The starting design is a helical minibinder of 73 residues, modelled against the strands and nearby loops of a minor capsid protein from Bacillaceae.

Target sequence: MDFLDRVIDAMEADLTLFDIVRIGNLDPDNSIAIRQFPTSPGTRFFDNSRDDTFGIQVLVKHANGTTARNTIQSITDYLESLTGVTSDDGSFLLVNIECSTLPNWVEETDRNQQIYTALFEATIYREAT

Starting design: SRVREFFAQEVAEGTEEGQILLRNYINMQAERGTDPEALRAFAQEMLDALNELGELNEHNQKMKAFLEAFLAQ

All structures here are computed, and every verdict on binding comes from prediction rather than measurement.

The binder's first helix rests Arg2, Val3 and Phe6 on the target's Phe37 to Thr39 segment, and pairs Glu10 with target Arg35. Its second helix lays Ile20, Leu21, Asn24 and Met28 across the strands, while Glu17 hydrogen-bonds to the backbone of target Leu26. Binder Arg32 forms a salt bridge with target Glu121, and binder Lys62 with target Glu107, which also lies near binder Glu16.

## Candidate 1: F6L and E16P

There is reason to expect that F6L with E16P makes binding weaker. In the starting design, binder Phe6 lies against target Phe37 and Pro38, but the candidate cannot be placed reliably. Losing the aromatic ring may matter, as may putting proline in the second helix. The starting design remains the incumbent, the best design so far.

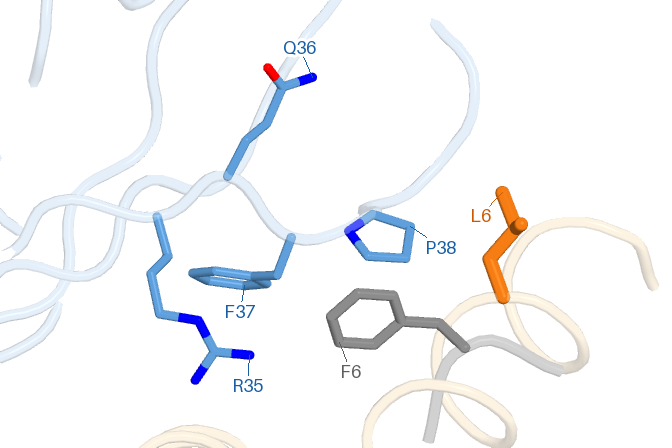
F6L beside target Arg35, Phe37 and Pro38, with the old side chain gray, the new one orange and target residues blue. In every panel, a dashed line is a polar contact in that particular model; a bond that most other predictions lack is treated as absent in the text.

## Candidate 2: Q19R and R23S

The Q19R and R23S variant seems, in prediction, to bind more strongly than the incumbent. Binder Gln19 only grazes target Glu107, whereas Arg19 forms a salt bridge with it. Ser23 gives up a marginal contact with target Val106, and the backbone of binder Glu17 gains a hydrogen bond to target Arg35. The new charge pair is a plausible cause, though not an isolated one. Both changes are carried forward.

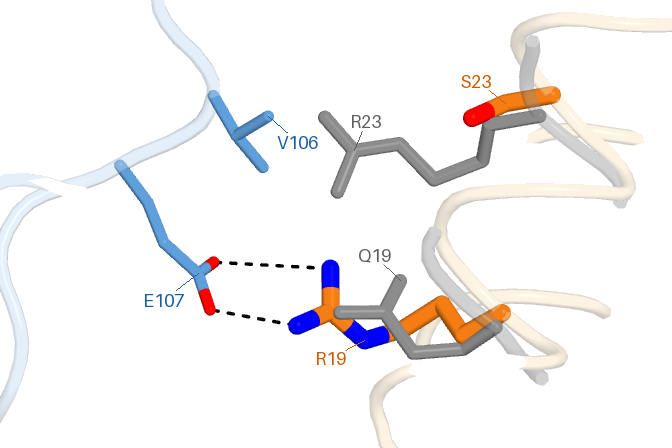
Q19R and R23S beside target Val106 and Glu107.

## Candidate 3: M28H

With M28H, the binder is predicted to bind less strongly. Like methionine, His28 rests on target Ser100, and it adds a hydrogen bond to that residue's backbone. The bond may not repay the cost of stripping water from a polar ring. Met28 stays.

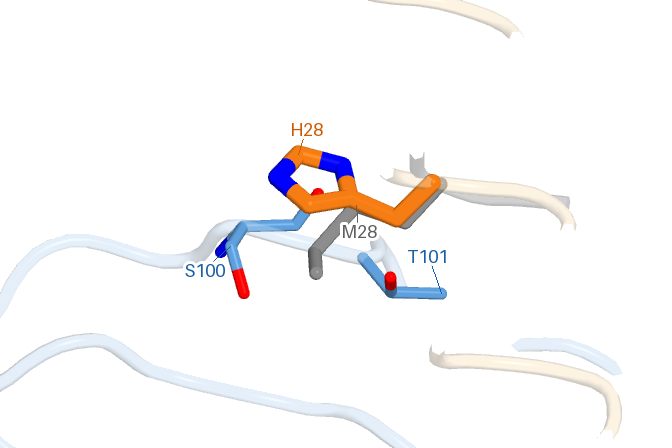
M28H beside target Ser100 and Thr101.

## Candidate 4: N24G and N60Q

N24G with N60Q can be expected to strengthen binding. Binder Asn24 sits against target Leu119, while Gly24 merely brushes that residue and Thr101. Binder position 60 makes no lasting contact in either form, and Glu17 stops packing against target Arg35. These contacts do not explain the gain, although a smaller residue might let the helix settle more easily. Both changes join the incumbent.

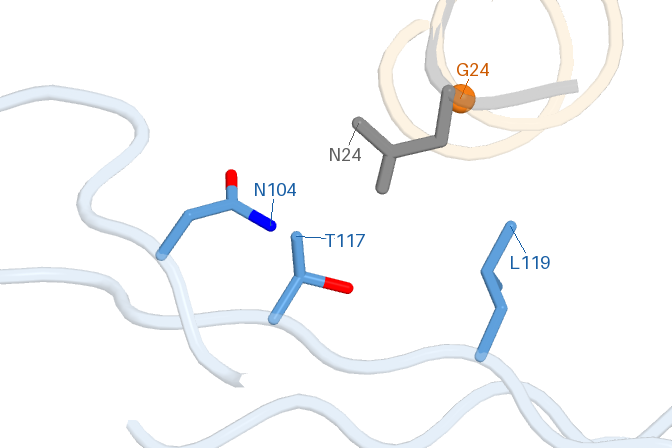
N24G beside target Asn104, Thr117 and Leu119.

## Candidate 5: R19K and L21E

As modelled, the R19K and L21E variant seems to bind far less strongly than the incumbent. No dependable pose emerges. Lysine keeps the charge that binder Arg19 offers target Glu107, so suspicion falls on Glu21, which puts a carboxylate where leucine meets target Phe37 and Gln57. Neither change is kept.

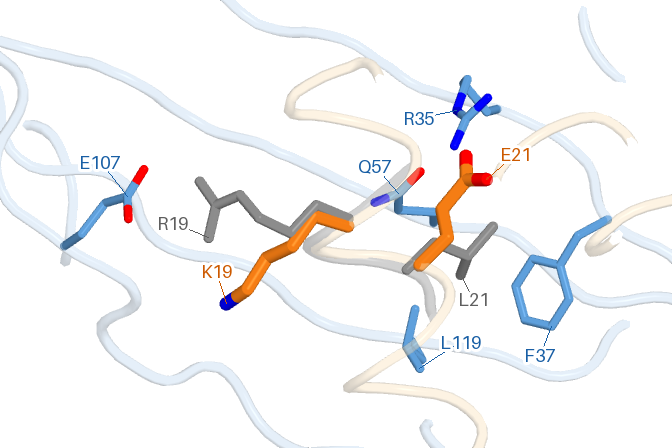
L21E and R19K laid onto the earlier design's pose, near target Phe37, Gln57 and Glu107.

## Candidate 6: G24Y

If the binder takes G24Y, it is predicted to bind less strongly. Where glycine hardly reaches the target, tyrosine lies against its Thr101, Asn104, Val106 and Thr117 and hydrogen-bonds to Asn104. Elsewhere, binder Val3, Met28 and Lys62 lose their respective contacts with target Thr39, Ser100 and Glu107. The ring may act as a wedge, gaining local contact at the expense of the wider fit. Gly24 stays.

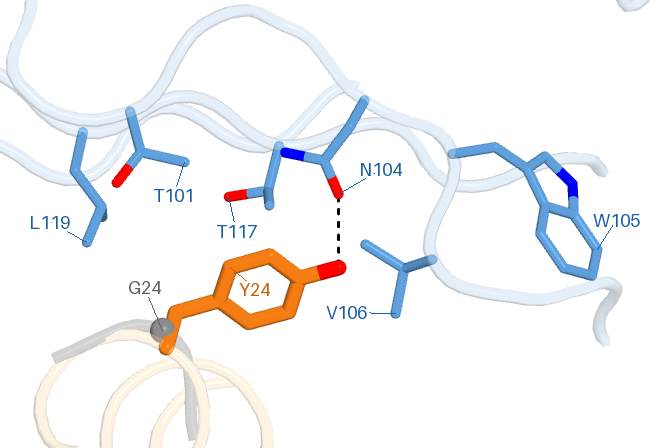
G24Y among target Thr101, Asn104, Val106 and Thr117.

## Candidate 7: E16K and L21I

There is reason to expect that E16K with L21I weakens binding. Binder Lys16 replaces a like-charge encounter with a salt bridge to target Glu107, but binder Lys62 loses its own bridge there. Ile21 keeps leucine's contacts with target Phe37 and Gln57 and also reaches Leu119. The exchange of bridges may gain little, or the β-branched isoleucine may fit less well. The incumbent stands.

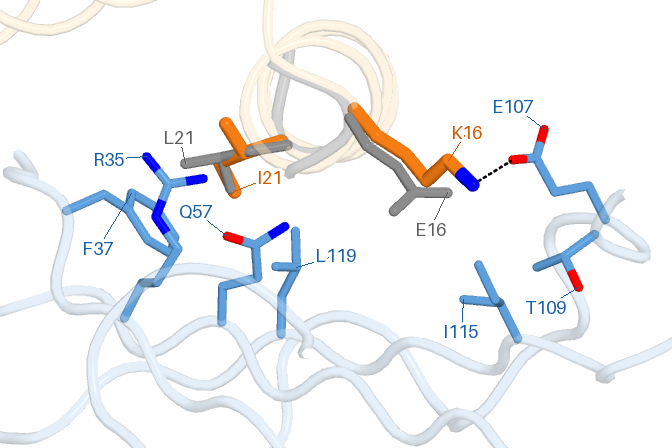
L21I and E16K near target Phe37, Gln57, Glu107 and Leu119.

## Candidate 8: R19P

The R19P variant seems, by computation, to bind far less strongly than the incumbent. The salt bridge from binder position 19 to target Glu107 disappears, and other contacts rearrange: binder Val3 leaves target Thr39, binder Glu16 pairs with target Lys61, and binder Glu58 nears the like-charged target Asp110. Proline lacks the amide hydrogen that a helix uses, so distortion probably compounds the lost charge. Arg19 stays.

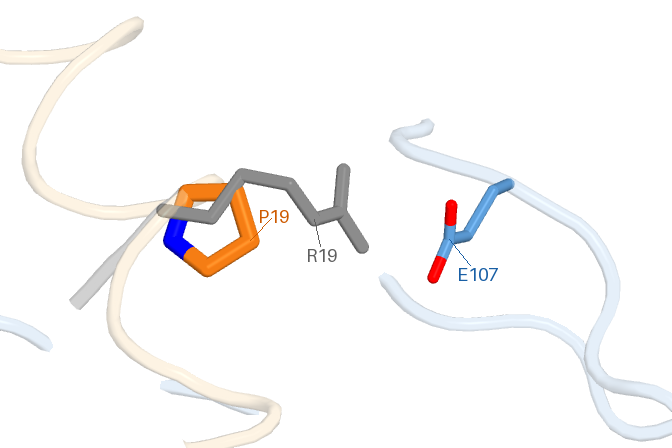
R19P beside target Glu107.

## Candidate 9: E17K

With E17K, the binder is predicted to bind about as strongly as before. Lys17 loses glutamate's hydrogen bond to the backbone of target Leu26 but makes one to Asn25, and its own backbone still bonds to target Arg35 and Gln57. The new bond may help offset the nearness of Arg35's positive charge. The incumbent keeps Glu17.

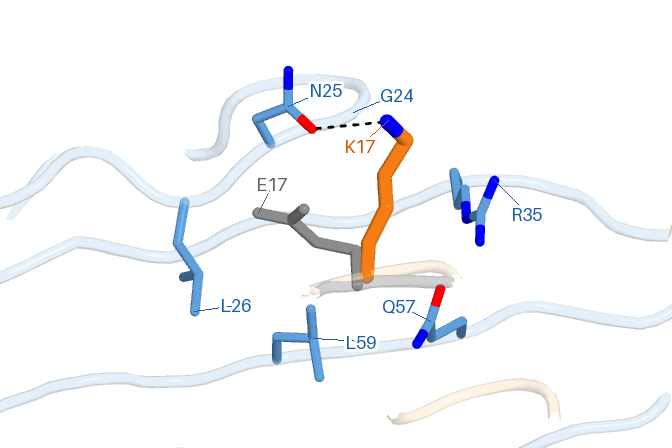
E17K among target Asn25, Leu26, Arg35 and Gln57.

## Candidate 10: R2A and L21V

R2A with L21V can be expected to make binding far weaker. Binder Ala2 keeps little of arginine's contact with target Pro38, while Val21 still meets target Phe37 and Gln57. The shorter valine may fill that site less well, but the contacts hardly account for so large a loss, and either change could contribute. Both are dropped.

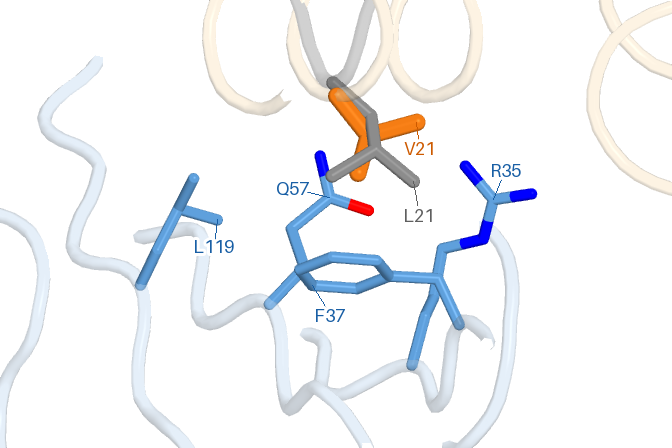
L21V beside target Phe37, Gln57 and Leu119.

## Candidate 11: E17G and L21A

In prediction, the E17G and L21A variant appears to bind far less strongly than the incumbent. Its placement is uncertain. Glycine removes the binder side chain that reaches target Asn25, Leu26 and Leu59, and alanine trims the one against target Phe37, probably leaving this face of the helix too little to grip with. The incumbent is unchanged.

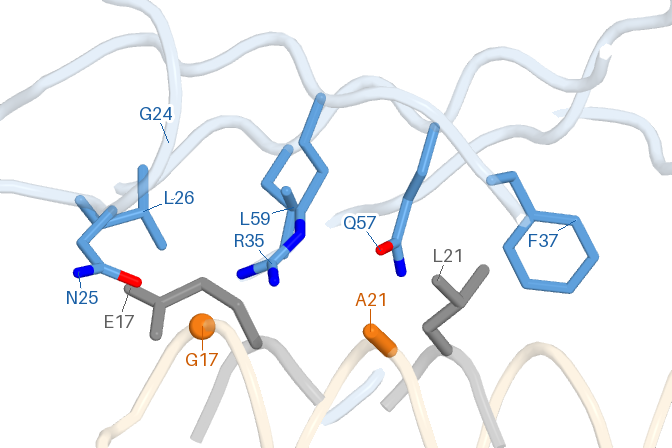
E17G and L21A near target Asn25, Leu26, Phe37 and Leu59.

## Candidate 12: E16R

If the binder takes E16R, it is predicted to bind more strongly. Binder Glu16 holds a negative charge close to target Glu107, whereas Arg16 forms a salt bridge with it and lies along target Ile115. Binder Lys62 keeps its bridge, as it does not in the Lys16 candidate. Turning repulsion into attraction, with some added packing, is the likely benefit. E16R is carried forward.

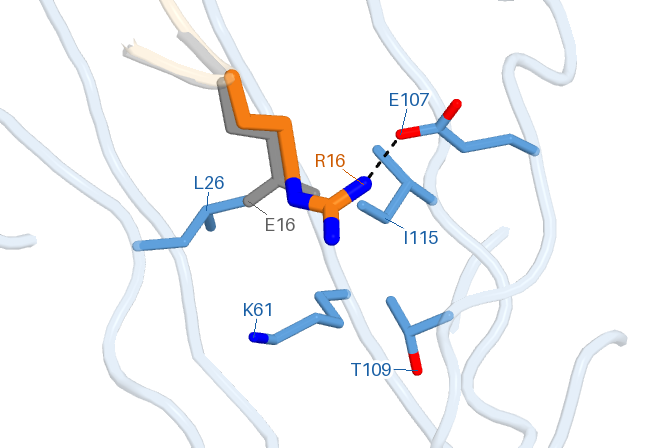
E16R near target Lys61, Glu107 and Ile115.

## Candidate 13: E17L

There is reason to expect that E17L makes binding far weaker. Leucine nestles against target Asn25, Leu26, Arg35 and Leu59, but cannot make glutamate's hydrogen bond to the Leu26 backbone. Binder Ile20 also loses touch with target Leu59. Covering a polar backbone group without giving it a partner may be costly. Glu17 stays.

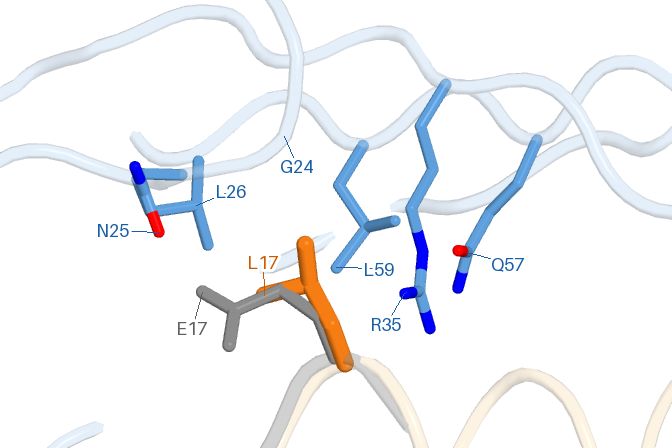
E17L among target Asn25, Leu26, Arg35 and Leu59.

## Candidate 14: E17D and R32L

As modelled, the E17D and R32L variant seems to bind less strongly than the incumbent. Binder Asp17 preserves the hydrogen bond to target Leu26, though its backbone no longer bonds to target Arg35. Binder Leu32 forfeits the salt bridge with target Glu121 and finds no steady replacement. Either loss could be responsible, and neither change is kept.

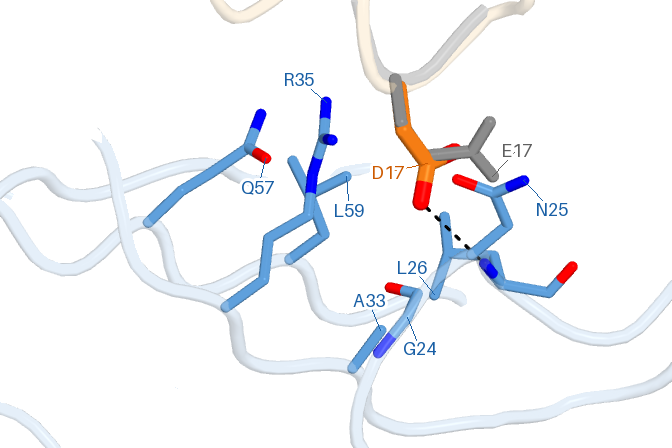
E17D among target Asn25, Leu26, Arg35 and Gln57.

## Candidate 15: E17K

With E17K, the present incumbent is predicted to bind far less strongly. The candidate has no trustworthy pose from which to read contacts. The same change is roughly neutral in candidate 9, and the only difference is binder Arg16 in place of Glu16. Perhaps lysine near target Arg35 is tolerable beside an acidic neighbour, but brings too much positive charge beside a basic one. Glu17 is retained.

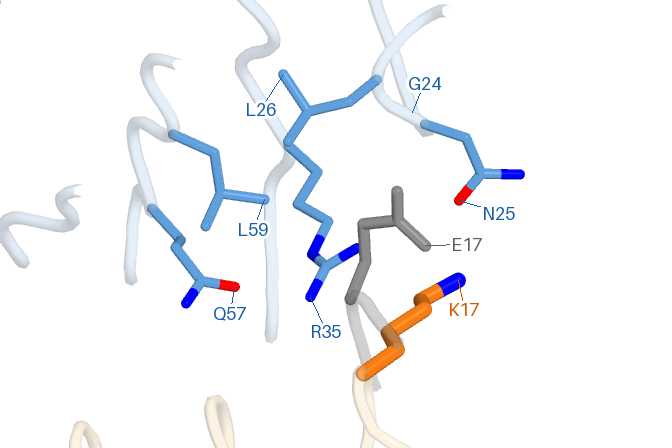
E17K near target Gly24, Asn25, Leu26 and Arg35.

## Candidate 16: E10W

E10W can be expected to weaken binding greatly. Binder Glu10 forms a salt bridge with target Arg35, whereas tryptophan only leans on it, and the backbone of binder Glu17 loses its hydrogen bond to the same arginine. Bulk appears to be a poor substitute for an opposite charge here. Glu10 stays.

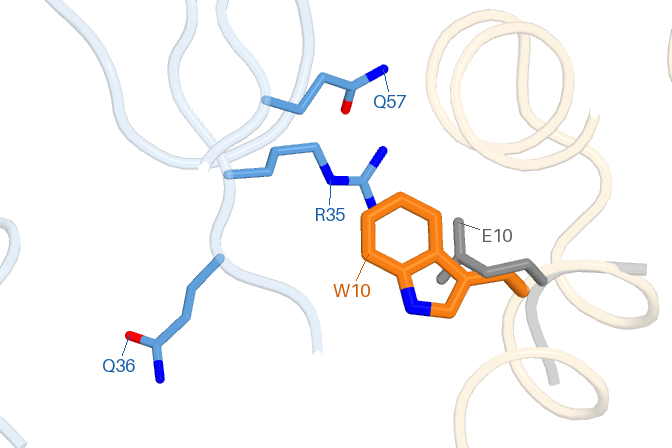
E10W beside target Arg35, Gln36 and Gln57.

## Candidate 17: E10W and Y25I

The E10W and Y25I variant seems, by computation, to bind far less strongly than the incumbent. Binder Tyr25 rests on target Phe37, and Ile25 reaches target Phe45 as well. However, the bridge to target Arg35 is again missing, the binder shifts, and its Val3 leaves target Thr39. Since E10W alone brings a large predicted loss, little can be concluded about Y25I. Both are dropped.

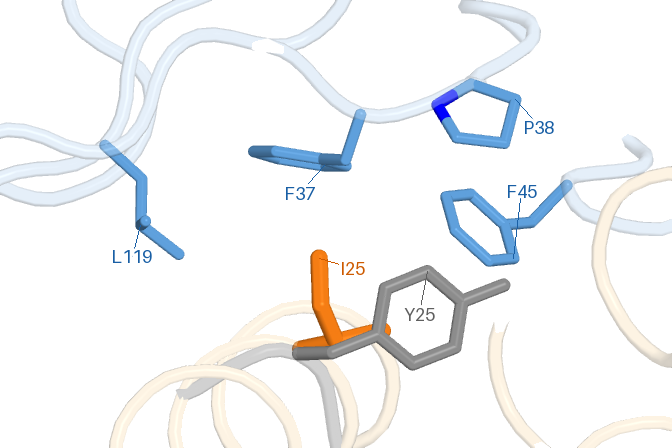
Y25I near target Phe37, Pro38 and Phe45.

## Candidate 18: R19Y and K62E

If the binder takes R19Y and K62E, it is predicted to bind less strongly. Binder Arg19 and Lys62 each pair with target Glu107. Tyr19 makes no lasting contact, and Glu62 confronts that glutamate with a like charge. Poorer charge complementarity is the probable cause, though the share of each change is unknown. The incumbent stands.

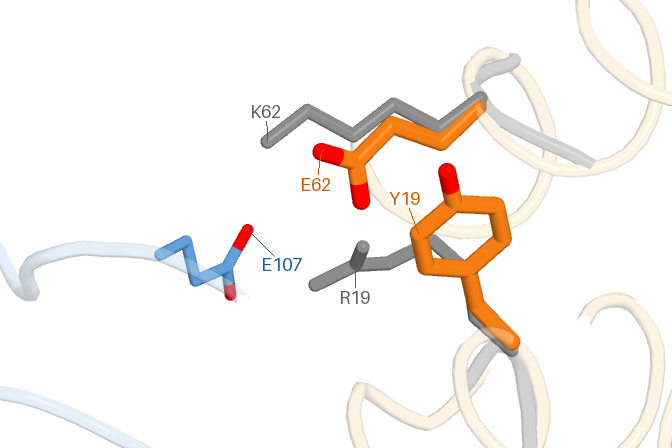
K62E and R19Y beside target Glu107.

## What the target asks of a binder

The best design overall is candidate 12, which carries E16R, Q19R, R23S, N24G and N60Q. Its interface is modelled with confidence, and it is predicted to bind far more strongly than the starting design.

Final design: SRVREFFAQEVAEGTREGRILLSGYINMQAERGTDPEALRAFAQEMLDALNELGELNEHQQKMKAFLEAFLAQ

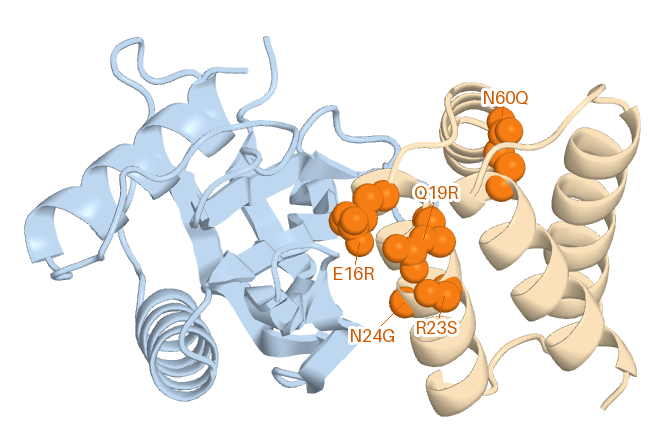
The whole final complex, with the target pale blue, the binder pale orange and the side chains that differ from the start as orange spheres.

The predictions favor charges matched to their local partners. Target Glu107 suits a basic patch, supplied by binder Arg16, Arg19 and Lys62, while target Arg35 suits an acid at binder position 10. Glutamate is favored at binder position 17, where it reaches the backbone of target Leu26. Arginine at position 32 complements target Glu121, though its contribution is not isolated.

Among these polar anchors, the favored design packs nonpolar side chains against the target: binder Val3 and Phe6 on target Pro38, binder Leu21 and Tyr25 on target Phe37, and binder Ile20 on target Leu59, Val106 and Thr117. Every candidate that replaces Leu21 fares worse, although always with a second change. At binder position 24 the predictions prefer glycine to tyrosine, and at 28 methionine to histidine, despite the extra hydrogen bond each alternative makes.

They disfavor proline in the second helix, hydrophobic replacements for binder Glu10 or Glu17, and lysine at position 17 once position 16 is arginine.